The target, a STAS domain-containing protein from Trebonia sp.: MNTDPPSTGSDSLAFSVSREAGYAVLSVAGNIDTGTEQRFRDALASVLAHGAPRIVVDLSRVAFMSSAGVGVLMGVRRVLADAGGSLVLASPHGEVAQVLSITGVAEVIPVAASVADAVAALGS

The starting binder, an antibody Fv: VH: EVKLVESGGGLGQPGGSLRLSCATSGFTGKYDVENWARQPPGKALEWLGFILEFEGYDTTEYSASVKGRFTISRDNSQGILYLQMNTLRAEDSATYYCARTRFGKNTYWGQGTSVTVSS VL: DVLMTQTPLSLPVSLGDQASISCRFSQSLKDEDDDNDLEWYLQKSGQSPKLLIYKVSKRSSGVPDRFSGSGSGTDFTLKISRVEAEDLGVYYCFQREFLPNTFGGGTKLEIK

Folding the sequences together gives this model.
């Protein structure tokens, strides 16, 4: 069998950050797995280092999330809760939505159908 | 009571190296951002960079003036923040400060340590 | 990089005067309330900077209520309602909204 995996698999995670007054949106595209979870962690650490009290993580283009990725989200929630802020997840789907439900994350981190809905939920 | 105390300043030579330390104590917050800044004699303050530990990993950022020459690191077991200064230049002569920004709140500063790089 | 301009560079006053110091950005920090990461510091001669105001308008512990911060968008202001002798020194604004973080150029508050 050919052991040459697709060259973009573990290296295809991409980020963009939109910084607004009072909140930030981190948009993520690709898979959050063993090969990319450190990059996911670093992206969120950088957003936290800016001190924004309210964060949306846009998962609309995330096809897979490992248990380590879930752990990173829970870490962000803890930091923001300590500071009186909030975290909302936007547009999880497929297996990612299932992982968030099964792990109980959706009971402690609000989940919204869109980024616009997530931003509206930050104010509540 | 919170404290930040810088040390390791002194005379340096152009092209040489110095390592500054910042001892921290009394901080109970997690995920604080730890910074270095400097002030050349008679000039404005300049931010140099930060380090943030999150979920067991360090994330660093640097100003353009020092990127590639200076490195920020930590020793979590001793509560010490470091600034490794390589390829020193005369323009690096300044008082160096460590600072710790509590997430979403205020920043605490040390008293500073002086670095002079001979021309 | 985001450009940040602090004015004035020197602000001579008499004791008891009101003083106003401005920090202006080349990009908007967006229309929002007091949540921007903008700080004001006072540095007295021979001392380290002392935080006065964080998050635009929140006074640090122990800072007298004659100090107030305000602003939004591109323009932020520190006001001192009645200047006292211990208020003299150099004031800096500092932003952590964008990387790299930056200080303003400083404003020397001094007696006429």
């Amino acid at each position: 069998m050919n052991t040459d995996p697709p060259s973009t698999g573990s290296d295809s995670l991409a980020f963009s950050v939109s910084r607004e007054a009072g909140y930030a949106v981190l948009s993520v595209a690709g898979n959050i797995d063993t090969g990319t979870e450190q990059r996911f962690r670093d992206a969120l650490a950088s957003v936290l280092a800016h001190g924004a009290p309210r964060i949306v993580v846009d998962l609309s283009r995330v096809a897979f999330m490992s248990s380590a990725g879930v752990g990173v989200l829970m870490g962000v929630r803890r930091v923001l809760a300590d500071a009186g802020g909030s975290l909302v997840l936007a547009s999880p789907h497929g297996e990612v939505a299932q992982v968030l439900s099964i792990t109980g994350v959706a009971e402690v981190i609000p989940v919204a159908a869109s980024v616009a809905d997530a931003v509206a939920a930050l104010g509540s | 009571e919170v404290k930040l105390v810088e040390s390791g300043g002194g005379l340096g030579q152009p092209g040489g190296s110095l390592r500054l330390s910042c001892a921290t104590s009394g901080f109970t917050g997690k995920y604080d951002v730890e910074n270095w800044a400097r002030q050349p004699p008679g000039k404005a303050l300049e931010w140099l960079g930060f380090i943030l530990e999150f979920e067991g990993y360090d994330t660093t950022e640097y100003s353009a003036s020092v990127k590639g020459r200076f490195t920020i690191s930590r020793d979590n077991s001793q509560g010490i923040l470091y600034l490794q200064m390589n390829t020193l230049r005369a323009e690096d002569s300044a008082t160096y400060y460590c600072a710790r920004t509590r997430f979403g709140k205020n920043t605490y500063w040390g008293q500073g340590t002086s670095v002079t790089v001979s021309s | 990089d985001v450009l940040m301009t602090q004015t004035p560079l020197s602000l001579p006053v008499s004791l008891g005067d009101q003083a106003s110091i401005s920090c202006r950005f080349s990009q908007s920090l967006k229309d929002e309330d007091d949540d921007n990461d903008l700080e004001w510091y006072l540095q007295k001669s021979g001392q380290s900077p002392k935080l006065l105001i964080y998050k635009v308008s929140k006074r640090s512990s122990g800072v007298p209520d004659r100090f107030s911060g305000s602003g939004s968008g591109t323009d932020f202001t520190l006001k001192i309602s009645r200047v006292e002798a211990e208020d003299l020194g150099v004031y800096y604004c500092f932003q952590r909204e964008f990387l790299p973080n930056t200080f303003g150029g400083g404003t020397k508050l001094e007696i006429k």

The site is mostly helical. Target residues A45, L48, A49, G75, V76 and V79 offer a nonpolar surface, bordered by R41, D42, H50, R78 and D82. Binder residues are marked HC (heavy chain) or LC (light chain) and numbered sequentially along each chain; unmarked residues are the target's. All structures and binding outcomes here are computed, not measured.

## Trial 1: HC 54 and 59

What follows from swapping HC F54I and HC T59S in CDR-H2?

Predicted binding is much stronger, and this becomes the current lead. The isoleucine keeps the ring's contacts with R41, A45, G75 and V76, and its backbone gains a hydrogen bond to R41. Contact with L48 passes to HC L52, while the serine preserves the hydrogen bond to D42. Smaller side chains may seat the loop better, but neither swap can be credited alone.

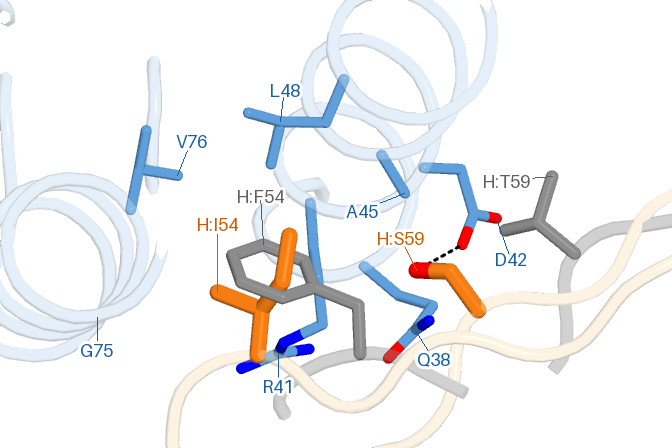
HC F54I and HC T59S near R41, D42 and A45, with old side chains gray, new ones orange and target residues blue. Throughout, dashed lines are the polar contacts of just the one model drawn; the text follows the consensus of the predictions, so the two can differ.

## Trial 2: LC 34

Does removing a CDR-L1 charge with LC D34G matter?

Predicted binding is about the same, so the swap is not kept. Neither aspartate nor glycine makes lasting contact with the target, which probably explains the indifference.

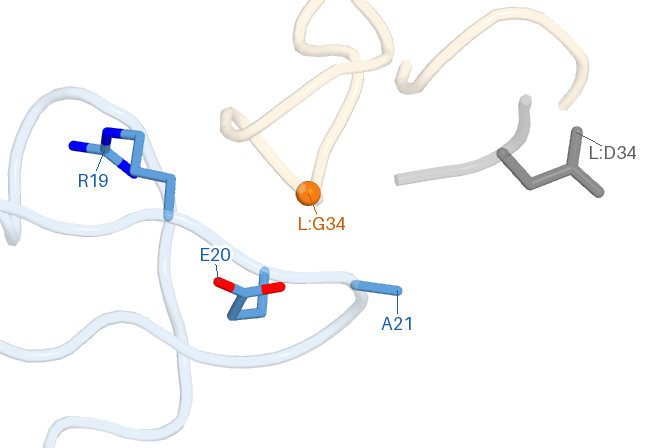
LC D34G near R19, E20 and A21, with the old binder overlaid on the new pose.

## Trial 3: HC 50 and 102, LC 101

How do HC F50I, HC R102K and LC N101F fare together?

The design is predicted to bind much worse and is dropped. HC F50 rested against A45 and A49, whereas isoleucine only grazes A49, as does the new LC phenylalanine. In CDR-H3, lysine keeps arginine's charge but loses its salt bridge and hydrogen bond to D82. Either HC loss could be responsible.

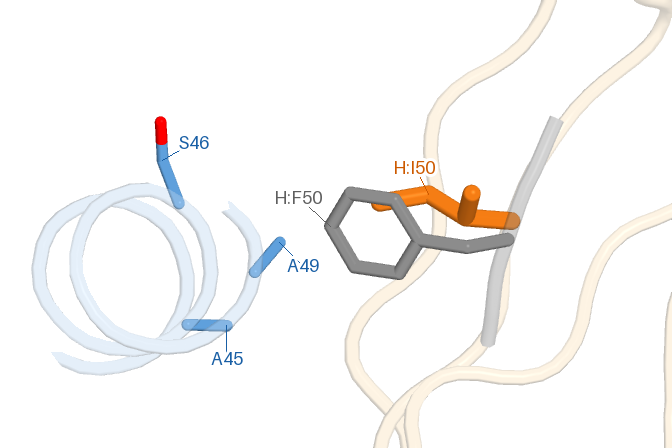
HC F50I beside A45, S46 and A49.

## Trial 4: LC 101

What does LC N101F do alone?

It leaves predicted binding essentially unchanged and is set aside. Unlike the asparagine, this CDR-L3 ring lies against A49 and H50, yet the added contact brings no evident benefit. This points to the HC swaps as the trouble in trial 3.

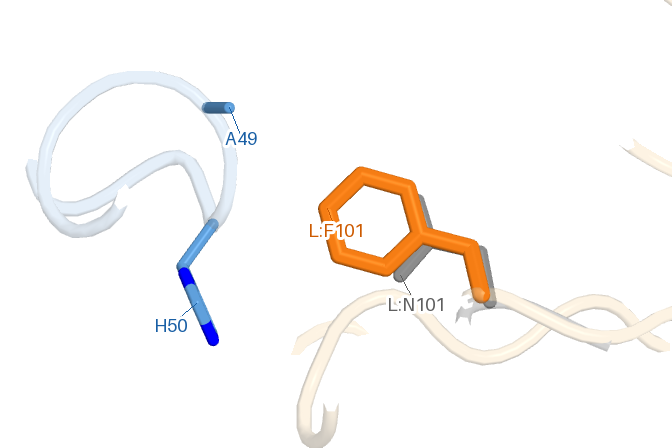
LC N101F beside A49 and H50.

## Trial 5: HC 58, LC 96 and 99

What happens when HC D58K joins the CDR-L3 swaps LC R96Y and LC L99I?

Predicted binding is much weaker, and the current lead stands. The HC 58 backbone still bonds to Q38, and both new LC residues touch H50. Elsewhere, HC I54 loses its hydrogen bond to R41, suggesting a shifted CDR-H2, but the contacts do not fully explain so large a drop.

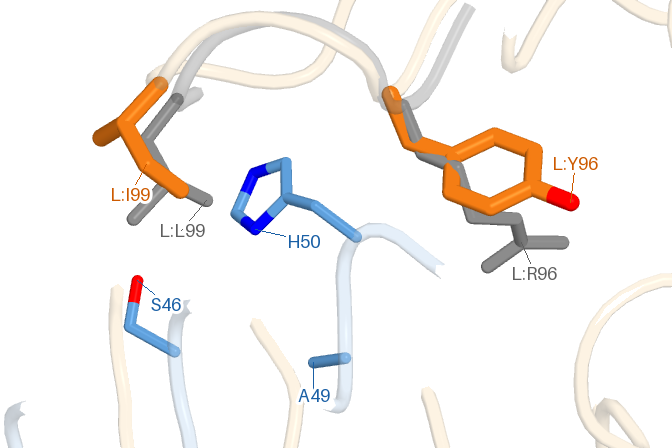
LC L99I and LC R96Y near S46, A49 and H50.

## Trial 6: HC 55, 57 and 103

What comes of shrinking side chains with HC E55D, HC Y57G and HC F103L?

This design is predicted to bind better and becomes the current lead. Aspartate keeps the salt bridge to R78, glycine gives up most of tyrosine's contact with R41, and the CDR-H3 leucine retains L48 and A83 while releasing V79 and L80. Meanwhile HC I54 gains L44 and L48, and LC D37 bonds to the G51 backbone. Less bulk may let other residues settle closer, though the credit belongs to the set.

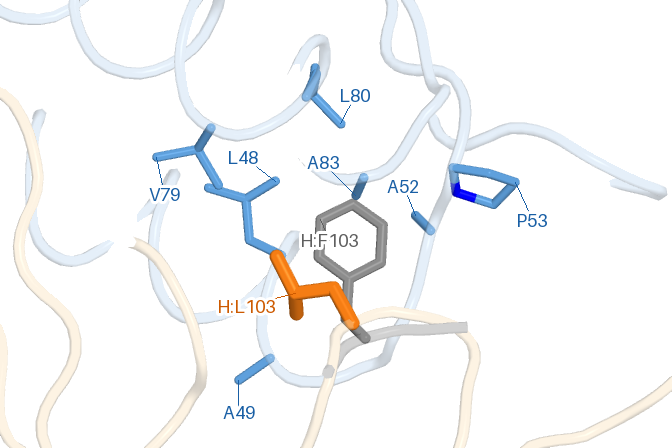
HC F103L among L48, V79, L80 and A83.

## Trial 7: HC 53 and 59, LC 97

How does the design respond to HC E53Y, HC S59D and LC E97D?

Much weaker predicted binding rules out this set. Previously, HC E53 skimmed V79, HC S59 hydrogen-bonded to R41 and D42, and the LC E97 backbone bonded to H50. The variant cannot be placed reliably, so its contacts are unknown. Repulsion between HC D59 and D42 is one plausible cause.

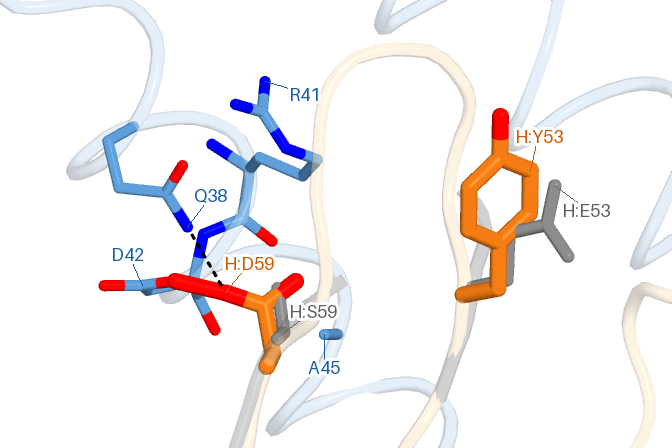
HC S59D and HC E53Y with Q38, R41, D42 and A45.

## Trial 8: HC 28

Does HC T28S, in CDR-H1, make a difference?

Predicted binding holds level, and threonine stays. Neither residue steadily engages the target, so the lost methyl group probably had little to do.

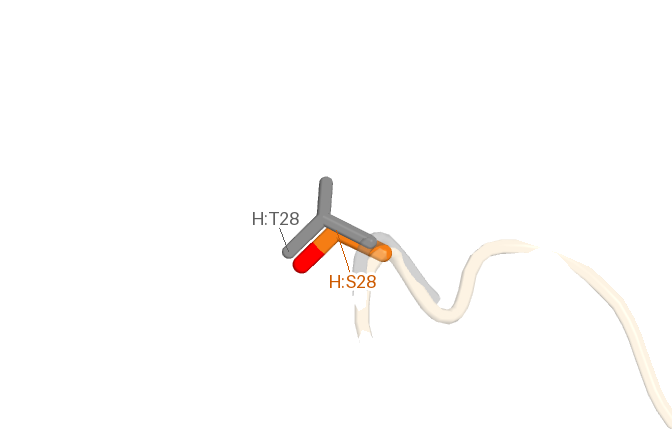
HC T28S, with no target residue near enough to draw.

## Trial 9: HC 31 and 50

What if HC Y31F removes a hydroxyl while HC F50Y adds one?

The design is predicted to bind about equally well, and neither swap is kept. HC 31 still meets R78, V79 and D82, and HC 50 still meets A49. The rings appear to matter more than their hydroxyls, although opposing effects could cancel.

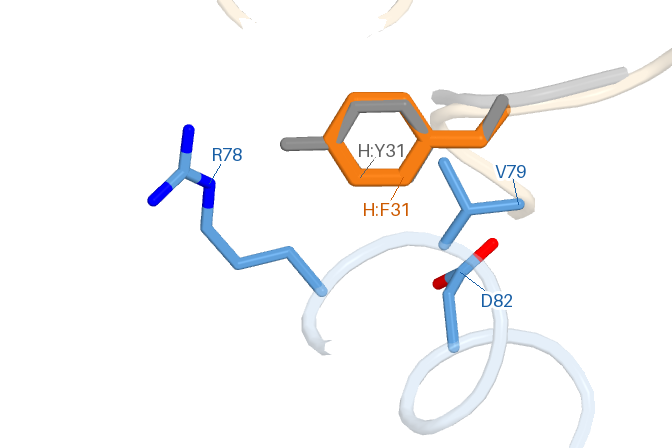
HC Y31F beside R78, V79 and D82.

## Trial 10: HC 55

What is the effect of deleting a CDR-H2 side chain with HC D55G?

Predicted binding hardly moves, and aspartate remains. Glycine loses the salt bridge to R78 and most contact with G71, while LC E97 gains a hydrogen bond to H50. That gain may compensate, or the bridge may be worth little, as is common where water competes for the charges.

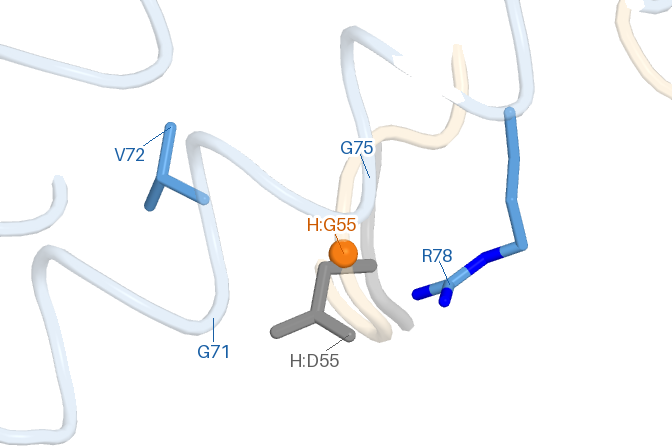
HC D55G near G71, G75 and R78.

## Trial 11: HC 31

How does HC Y31F fare by itself?

There is no appreciable change in predicted binding, so tyrosine stays. Both rings lie against R78, V79 and D82, supporting the inference that this CDR-H1 hydroxyl is dispensable.

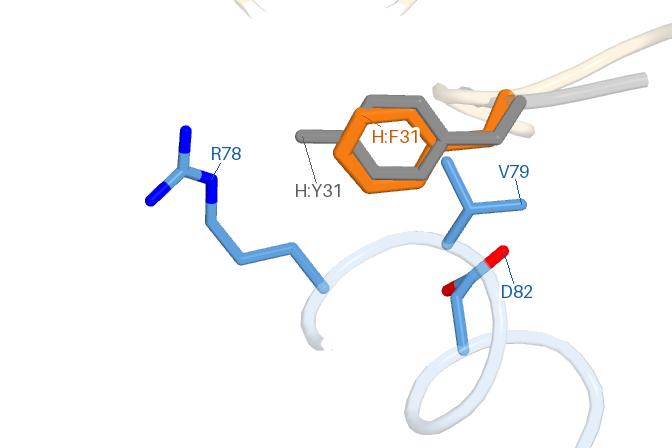
HC Y31F with R78, V79 and D82.

## Trial 12: LC 96

What does LC R96H do in CDR-L3?

Predicted binding is similar, and the current lead is retained. Arginine and histidine both merely brush A49 and H50, so a full positive charge seems unnecessary here.

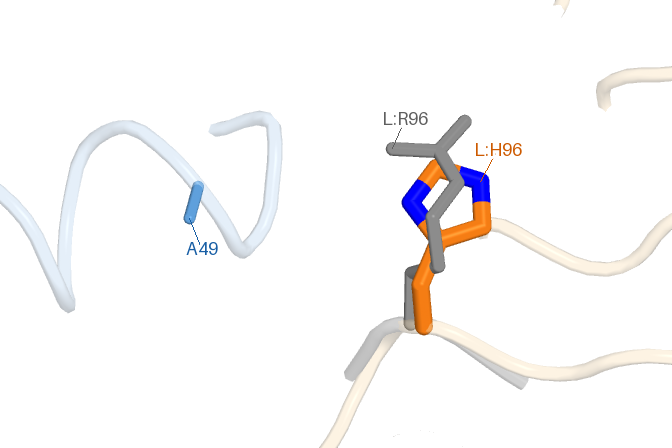
LC R96H near A49.

## Trial 13: HC 59, LC 99

What results from pairing HC S59R with LC L99I?

The variant is predicted to bind far worse and is discarded. The serine bonded to R41 and D42, and the leucine touched S46 and H50; no dependable arrangement emerges for their replacements. Arginine could complement D42 in charge but may be too bulky. However, LC L99I also featured in trial 5, so it remains a suspect.

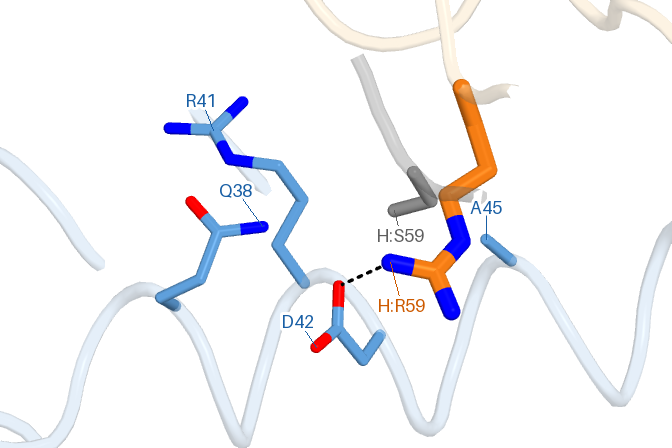
HC S59R with Q38, R41, D42 and A45.

## Trial 14: HC 52, LC 96 and 98

Where do HC L52Q, LC R96W and LC F98I take the design?

Predicted binding is far weaker, and none is carried forward. HC L52 sat against A45 and L48, while the two LC residues made only glancing contact. The new complex is too uncertain to read. A polar amide may suit that nonpolar patch poorly, or tryptophan may crowd CDR-L3.

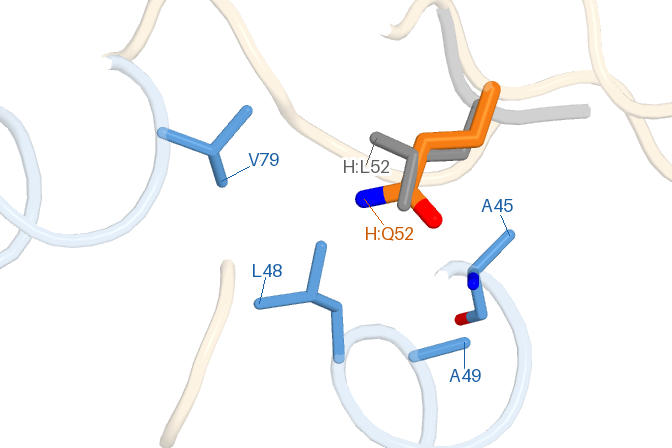
HC L52Q with A45, L48, A49 and V79.

## Trial 15: HC 50, LC 31

What do the branched side chains of HC F50V and LC D31I bring?

They make predicted binding weaker, and both are dropped. Valine loses the ring's contact with A49, and LC 31 trades contact with A21 for a faint touch of E20. With trials 3 and 9, this suggests HC 50 needs an aromatic ring's reach, though it is never changed alone.

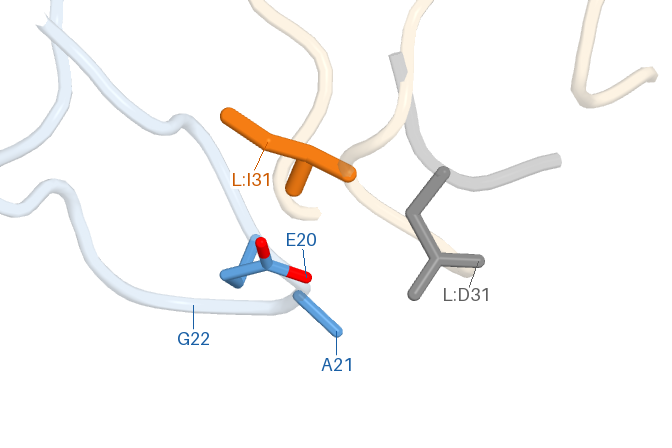
LC D31I near E20, A21 and G22.

## Trial 16: LC 37

How does LC D37Q, in CDR-L1, compare with the current lead?

It is predicted to bind better and is kept. Aspartate hydrogen-bonded to the G51 backbone; glutamine bonds to the H50 backbone instead and rests against that residue. LC E97 also gains a hydrogen bond to H50, and HC I54 reaches V72, though HC S59 loses its bond to R41. The longer, neutral amide can both donate and accept hydrogen bonds, which may suit this helix end.

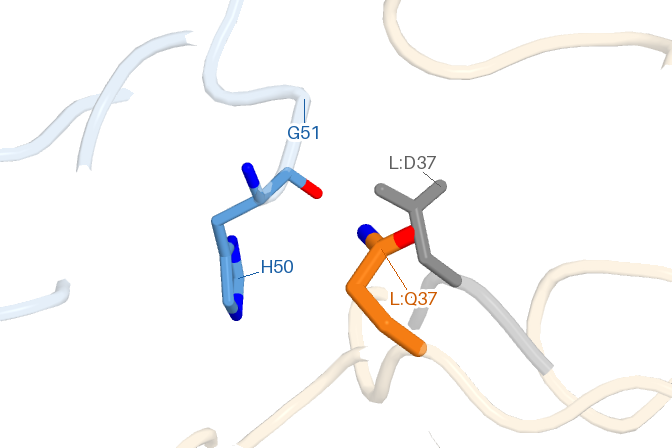
LC D37Q beside H50 and G51.

## What the target wants

The best design comes from trial 16 and is predicted to bind far better than the start, with a confidently modelled interface. It carries HC F54I, HC E55D, HC Y57G, HC T59S, HC F103L and LC D37Q.

Its sequence: VH: EVKLVESGGGLGQPGGSLRLSCATSGFTGKYDVENWARQPPGKALEWLGFILEIDGGDSTEYSASVKGRFTISRDNSQGILYLQMNTLRAEDSATYYCARTRLGKNTYWGQGTSVTVSS VL: DVLMTQTPLSLPVSLGDQASISCRFSQSLKDEDDDNQLEWYLQKSGQSPKLLIYKVSKRSSGVPDRFSGSGSGTDFTLKISRVEAEDLGVYYCFQREFLPNTFGGGTKLEIK

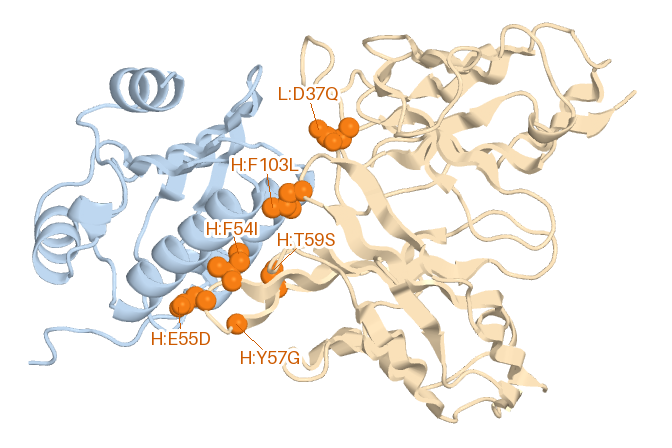
The final complex, with the target pale blue, the binder pale orange and side chains changed from the start as orange spheres.

The predictions favor a compact, nonpolar CDR-H2 core, with HC L52 against A45 and L48, and HC I54 spanning from R41 to V76. Around it they favor aromatic rings at HC 31 and HC 50, a small hydroxyl side chain at HC 59 facing D42, and glutamine at LC 37 beside H50. Smaller residues at HC 55, 57 and 103 help as a group, while the salt bridge to R78 appears optional.

The predictions argue against charged residues at HC 59, a polar one at HC 52, short branched ones at HC 50, large aromatics at LC 96 and isoleucine at LC 99. Each of these warnings comes from combined swaps, so each remains an inference.